Client: The target is a HypC/HybG/HupF family hydrogenase formation chaperone from Clostridiaceae.

Target sequence: MCLGIPLKIIEINGMEAIGEMNGVKNKLRIDLLPKLKMGDYVMVHAGFGIEIIDETLALETIETLMELEEVMNEGAE

Starting minibinder: PSLRGYSPGERRQIRKIRALQRRKLARVRELQREGEHAKARQLARQLVMVFETNLSPRQAEASSDALNRLIAIMEAQ

Predicted starting complex, target first:
């Protein structure tokens, strides 16, 4: 499981939710986030949503992750 | 840190990682100048997570300067 990725919440089912980043869906536990709402962004650690984060900052972090992955692909292959 | 002992491909990746880190650090510092200290700490925390979870130990060691500055901001009161 990838640590430290931001997900947009697209489905909430009890203490579980479905988050999405770049079209890829991930299931997560939301036991720690009682105020979580549909459409919120969360940082995920060890399969748990650990923090509801500002949308602008979440998008900036997603951008950074994508730029880093591009750098890794350019030299690793 | 010195890039002695790294292959040309590794050096190219590391320089791109360093450049990416400096751009994101500049964004965090912009938030600080705007008085958005809580957001600056949050973004720094998010960025530290991204780099620590996605960089190899060799890459992290070679790109530690900006990362350490982000950690200091993340830990600021």
């Amino acid at each position: 499981m990838c640590l430290g990725i931001p997900l947009k919440i697209i489905e909430i089912n009890g203490m579980e939710a479905i988050g999405e980043m770049n079209g890829v869906k991930n299931k997560l536990r939301i036991d720690l986030l009682p105020k979580l709402k549909m459409g919120d962004y969360v940082m995920v650690h060890a399969g748990f949503g650990i923090e509801i984060i500002d949308e602008t900052l979440a998008l900036e972090t997603i951008e950074t992750l994508m730029e880093l992955e591009e750098v890794m692909n350019e030299g690793a292959e | 840190p010195s890039l002695r002992g790294y292959s040309p491909g590794e050096r190219r990746q590391i320089r791109k990682i360093r450049a990416l880190q400096r751009r994101k650090l500049a964004r965090v510092r912009e938030l600080q100048r705007e008085g958005e200290h809580a957001k600056a700490r949050q973004l720094a925390r998010q960025l530290v997570m991204v780099f620590e979870t996605n960089l190899s130990p060799r890459q992290a060691e070679a790109s530690s300067d900006a990362l350490n500055r982000l950690i200091a901001i993340m830990e600021a009161q």

All structures and outcomes here are computed predictions, not laboratory measurements.

Binder R27, in helix 1, forms a salt bridge with target E60. How would R27K change the interaction?

Consultant: It likely wouldn't, by the predictions, so the starting design remains the parent. K27 touches target E60 without the bridge, but binder K24 forms one instead, which may compensate.

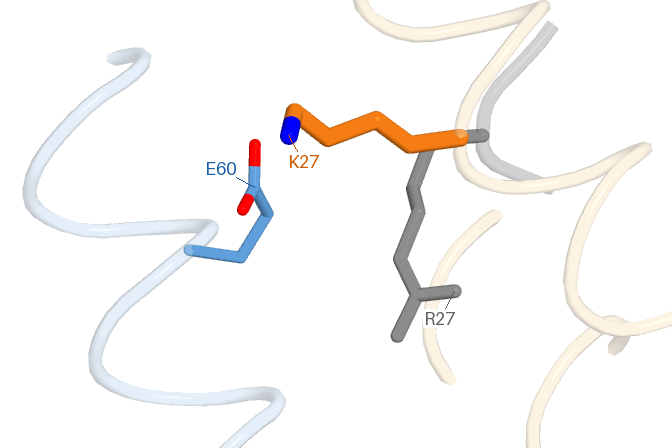
R27K beside target E60, with the old side chain gray, the new one orange and target residues blue. Only one of the repeated predictions is pictured each time, with dashes for its possible hydrogen bonds; a bond that most other predictions lack is treated as absent in the text.

Client: Binder L31 grazes target L57, K39 rests against it, and loop residue L55 meets target L68. Would L31F, K39L and L55G together leave predicted binding unaffected?

Consultant: No, it is expected to drop sharply, and no reliable bound arrangement emerges. Glycine removes a hydrophobic contact and may loosen the loop, but the three effects cannot be separated.

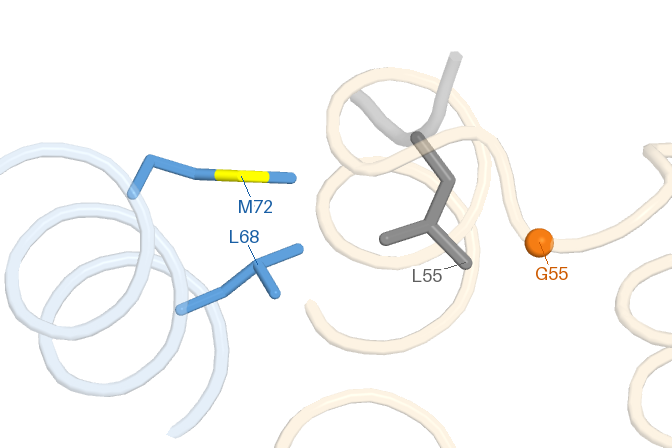
L55G overlaid on the parent's pose, near target L68 and M72.

Client: Binder Q13, in helix 1, hydrogen-bonds to the backbone of target V71 and M72 and touches V71 and G75. How does Q13W fare against the parent?

Consultant: About equally, in the prediction. Tryptophan retains only the contact with target G75, suggesting those hydrogen bonds are dispensable.

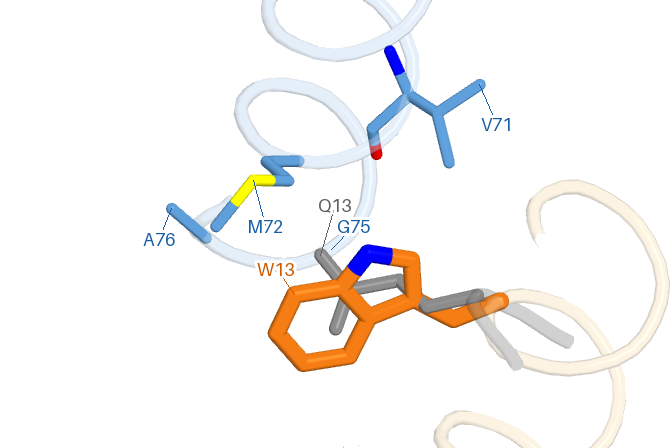
Q13W with target V71, M72, G75 and A76.

Client: Binder L20 lies against target T64, E67 and L68; Q42 hydrogen-bonds to target E51; and M49 nestles against target G4, M43 and I50. Is the mutant with L20H, Q42N and M49R predicted to bind worse than the parent?

Consultant: Yes, it is. H20 keeps its neighbors and hydrogen-bonds to target E67, but N42 loses its bond, and R49 exchanges its packing for a salt bridge with target E51. The new polar contacts probably don't repay the combined losses.

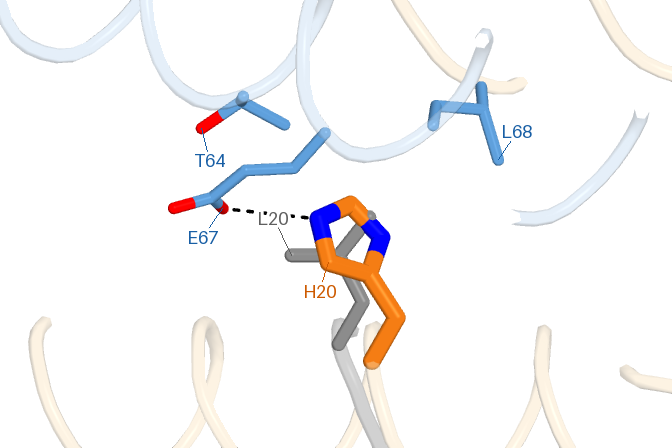
L20H with target T64, E67 and L68.

Client: Returning to binder Q13 and its bonds to the target backbone, what would Q13E do to the interaction?

Consultant: Little change is predicted. Glutamate touches target M72 and makes neither hydrogen bond, again suggesting a tolerant position.

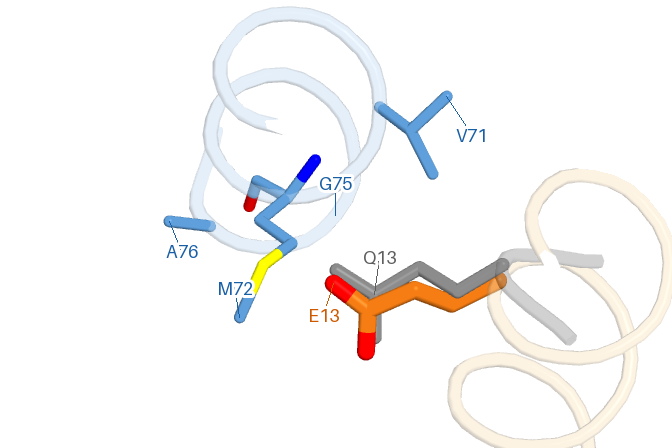
Q13E with target V71, M72, G75 and A76.

Client: In binder helix 2, Q42 bonds to target E51, V50 contacts target L65, and F51 covers target T64 and L68. Is it true that Q42E, V50L and F51H would leave predicted binding unchanged?

Consultant: No, it is expected to drop. L50 reaches target T64 as well as L65, but E42 puts negative charge beside target E51, and H51 only skims its partners. Repulsion and lost hydrophobic contact could both contribute.

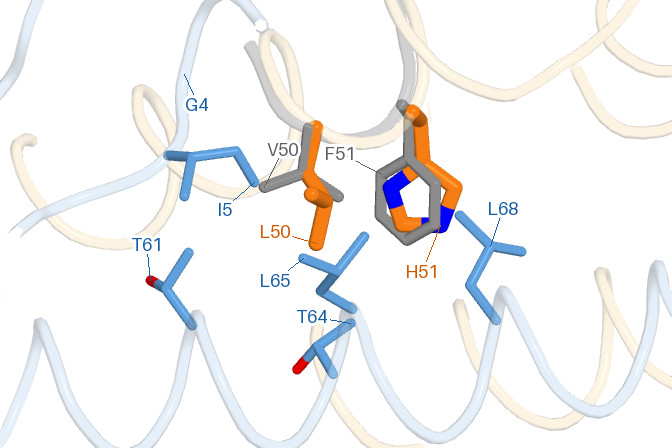
V50L and F51H among target residues including T64, L65 and L68.

Client: How does V50Q alone fare, replacing the valine that touches target L65?

Consultant: Far worse than the parent, in the prediction, with no dependable placement on the target. A longer, polar side chain probably fits poorly in this hydrophobic spot, where its amide would be short of hydrogen-bond partners.

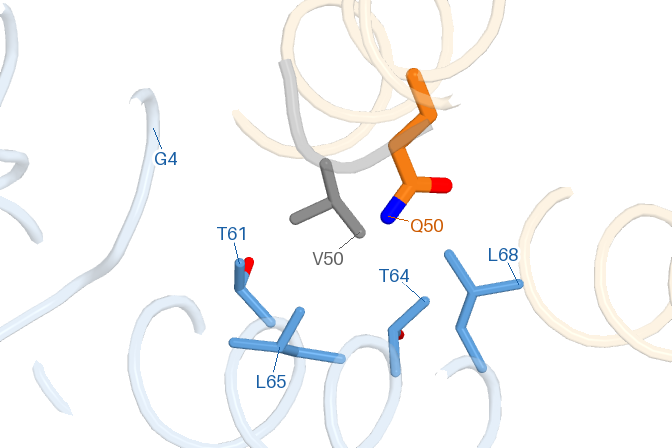
V50Q overlaid on the parent's pose, near target T61, T64, L65 and L68.

Client: Binder R12, in helix 1, has no consistent target contact. Is R12Q predicted to bind worse?

Consultant: No, about the same is expected. Glutamine also stays largely clear of the target, which probably explains the tolerance.

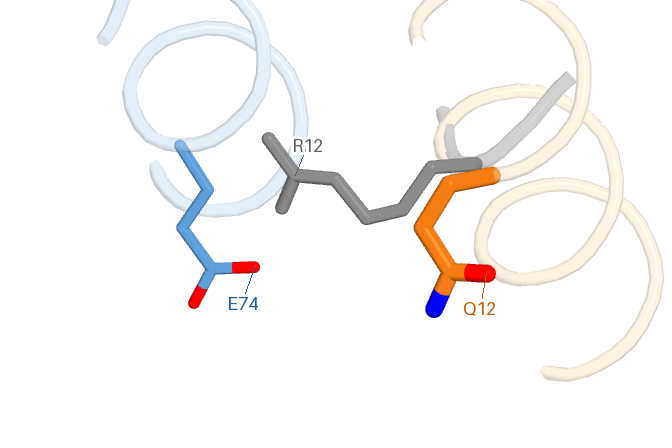
R12Q with target E74.

Client: Binder I17 brushes target L68, V71 and M72, L43 touches target L57, and V50 meets target L65. How would I17A, L43E and V50I change the interaction?

Consultant: They are predicted to weaken it greatly, leaving no trustworthy complex to inspect. Putting a charge against a target leucine may be costly, but shrinking I17 or enlarging V50 could matter too.

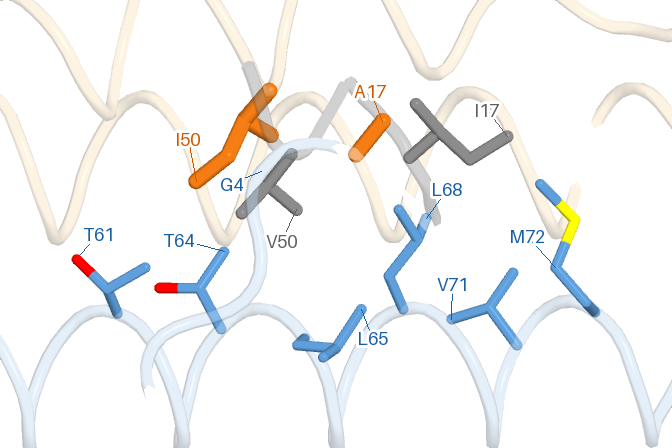
V50I and I17A overlaid on the parent's pose, near target L65, L68, V71 and M72.

Client: Binder R23, in helix 1, forms a salt bridge with target E67. Would R23E leave predicted binding unaffected?

Consultant: Yes, essentially unaffected, although the model now has two negative charges close together. The contacts don't explain why this is tolerated.

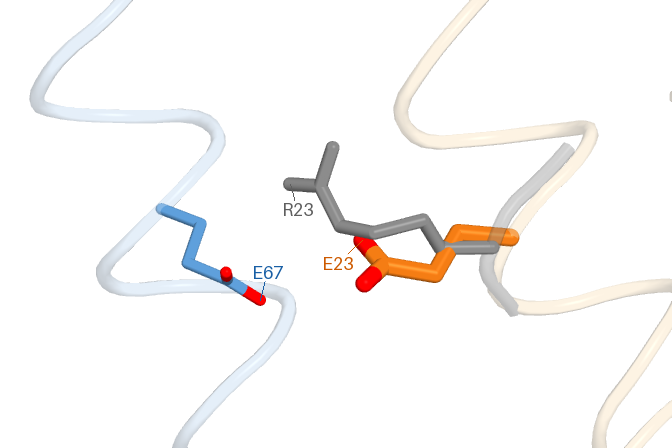
R23E with target E67.

Client: Binder Q46, in helix 2, sits among target M43, I53, L57 and T61, hydrogen-bonding to T61 and the L57 backbone. How does Q46E compare with the parent?

Consultant: It is predicted to fare much worse, with no convincing docked structure. Glutamate has nearly the same shape, but burying its charge is probably expensive, and it cannot donate hydrogen bonds as the amide can.

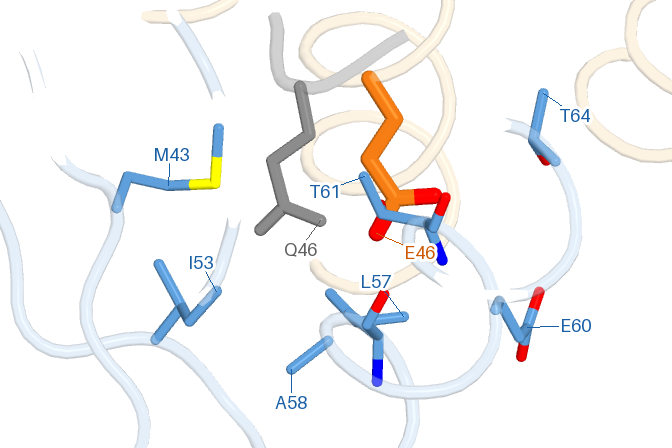
Q46E overlaid on the parent's pose, near target M43, I53, L57 and T61.

Client: Q13M replaces the glutamine bonded to the backbone of target V71 and M72. Is this mutant expected to bind worse?

Consultant: No, predicted binding is similar. Methionine leans on target M72 and G75. With aromatic, acidic and aliphatic replacements all accepted, this position seems undemanding.

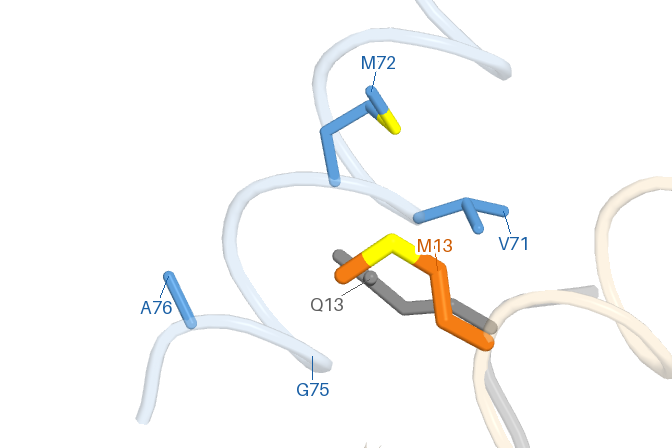
Q13M with target V71, M72, G75 and A76.

Client: Along binder helix 2, L43 touches target L57, T53 touches target L3, and N54 touches target L68. How would L43Y, T53S and N54L change the interaction?

Consultant: They are predicted to strengthen it, and this mutant becomes the parent. Y43 spans target L57, E60 and T61, S53 keeps target L3, and L54 reaches target L65 and L68. Binder K39 also gains a salt bridge with target D54. Broader packing along the target helix is a plausible cause, though no single substitution can take the credit.

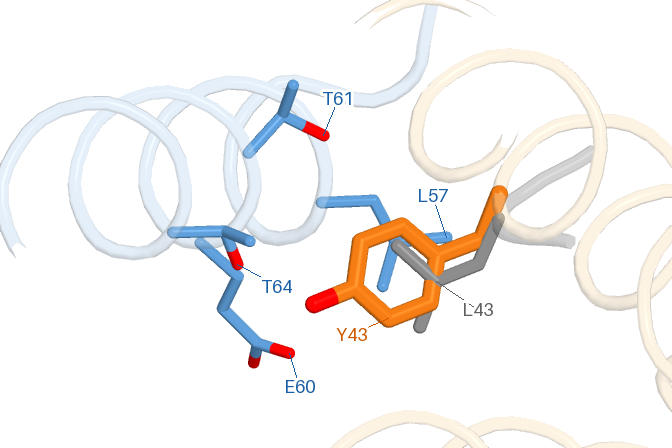
L43Y with target L57, E60, T61 and T64.

Client: Binder G9, in helix 1, makes no lasting target contact. Would G9S leave the new parent's predicted binding as it is?

Consultant: Yes, essentially. Serine only grazes target G75, probably too lightly to matter, and is not carried forward.

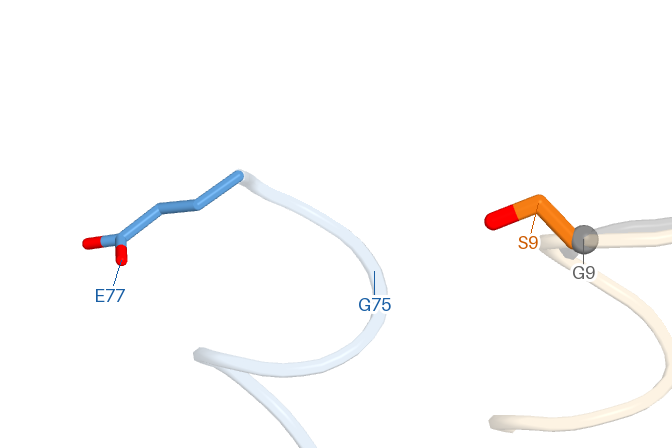
G9S with target G75 and E77.

Client: Binder K16, in helix 1, touches target V71 and forms a salt bridge with target E74. How does K16S fare?

Consultant: About equally by prediction, so the parent stays. Serine still touches target V71 and hydrogen-bonds to E74, which may stand in for the bridge.

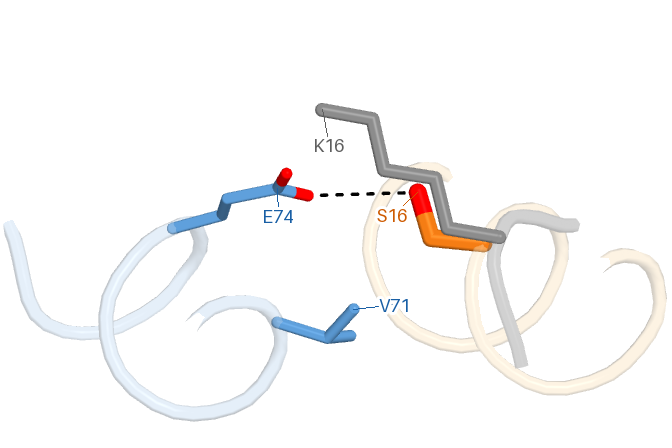
K16S with target V71 and E74.

Client: Binder L20 contacts target E67 and L68, K24 hydrogen-bonds to target T64, and Q59, in helix 3, touches target M72. Is predicted binding worse after L20K, K24R and Q59R?

Consultant: Yes, far worse, and the model cannot place the binder reliably. A charge beside target L68 may be responsible. That would fit the setback with the L20H mutant, but L20 never changes alone.

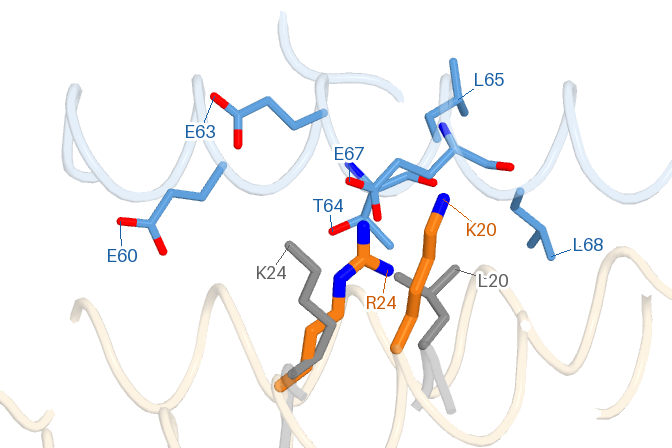
K24R and L20K overlaid on the parent's pose, near target E63, T64, E67 and L68.

Client: In this parent, binder Q46 contacts target M43, I53 and T61 and hydrogen-bonds to T61. How would Q46A change the interaction?

Consultant: It is predicted to strengthen it, and the substitution is kept. Alanine still touches target M43 and T61, while binder M49 gains contact with target I50 and binder S53 hydrogen-bonds to the backbone of target G4. A small side chain may let helix 2 settle in without burying a polar group, which also fits the poor result for Q46E.

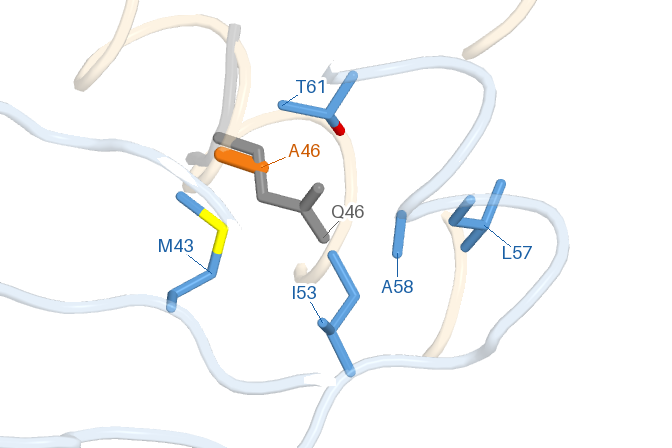
Q46A with target M43, I53, L57, A58 and T61.

Client: Which design comes out best overall?

Consultant: The one carrying L43Y, Q46A, T53S and N54L. It has a confidently modelled interface and is predicted to bind far better than the starting design.

Final sequence: PSLRGYSPGERRQIRKIRALQRRKLARVRELQREGEHAKARQYARALVMVFESLLSPRQAEASSDALNRLIAIMEAQ

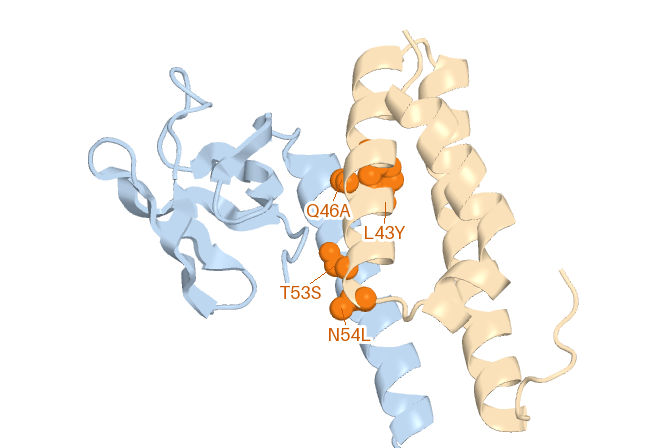
The whole final complex, with the target pale blue, the binder pale orange and side chains that differ from the start as orange spheres.

Client: What does this target want from a binder?

Consultant: The predictions favor a largely hydrophobic face on binder helix 2, laid against target M43, L57, T61, L65 and L68. The clearest evidence is at binder position 46, where small alanine beats glutamine, and position 50, where valine does far better than glutamine. Y43, S53 and L54 are favored as a set. Keeping binder L20, M49, F51 and L55 hydrophobic also looks prudent, though that rests on combined substitutions.

Around this core, basic binder residues pair with the target's acidic side chains, but single changes at K16, R23 and R27 make little predicted difference, as do those at G9, R12 and Q13. Above all, the predictions argue against glutamate at binder position 46, a long polar side chain at 50, and trading hydrophobic contacts for charged ones.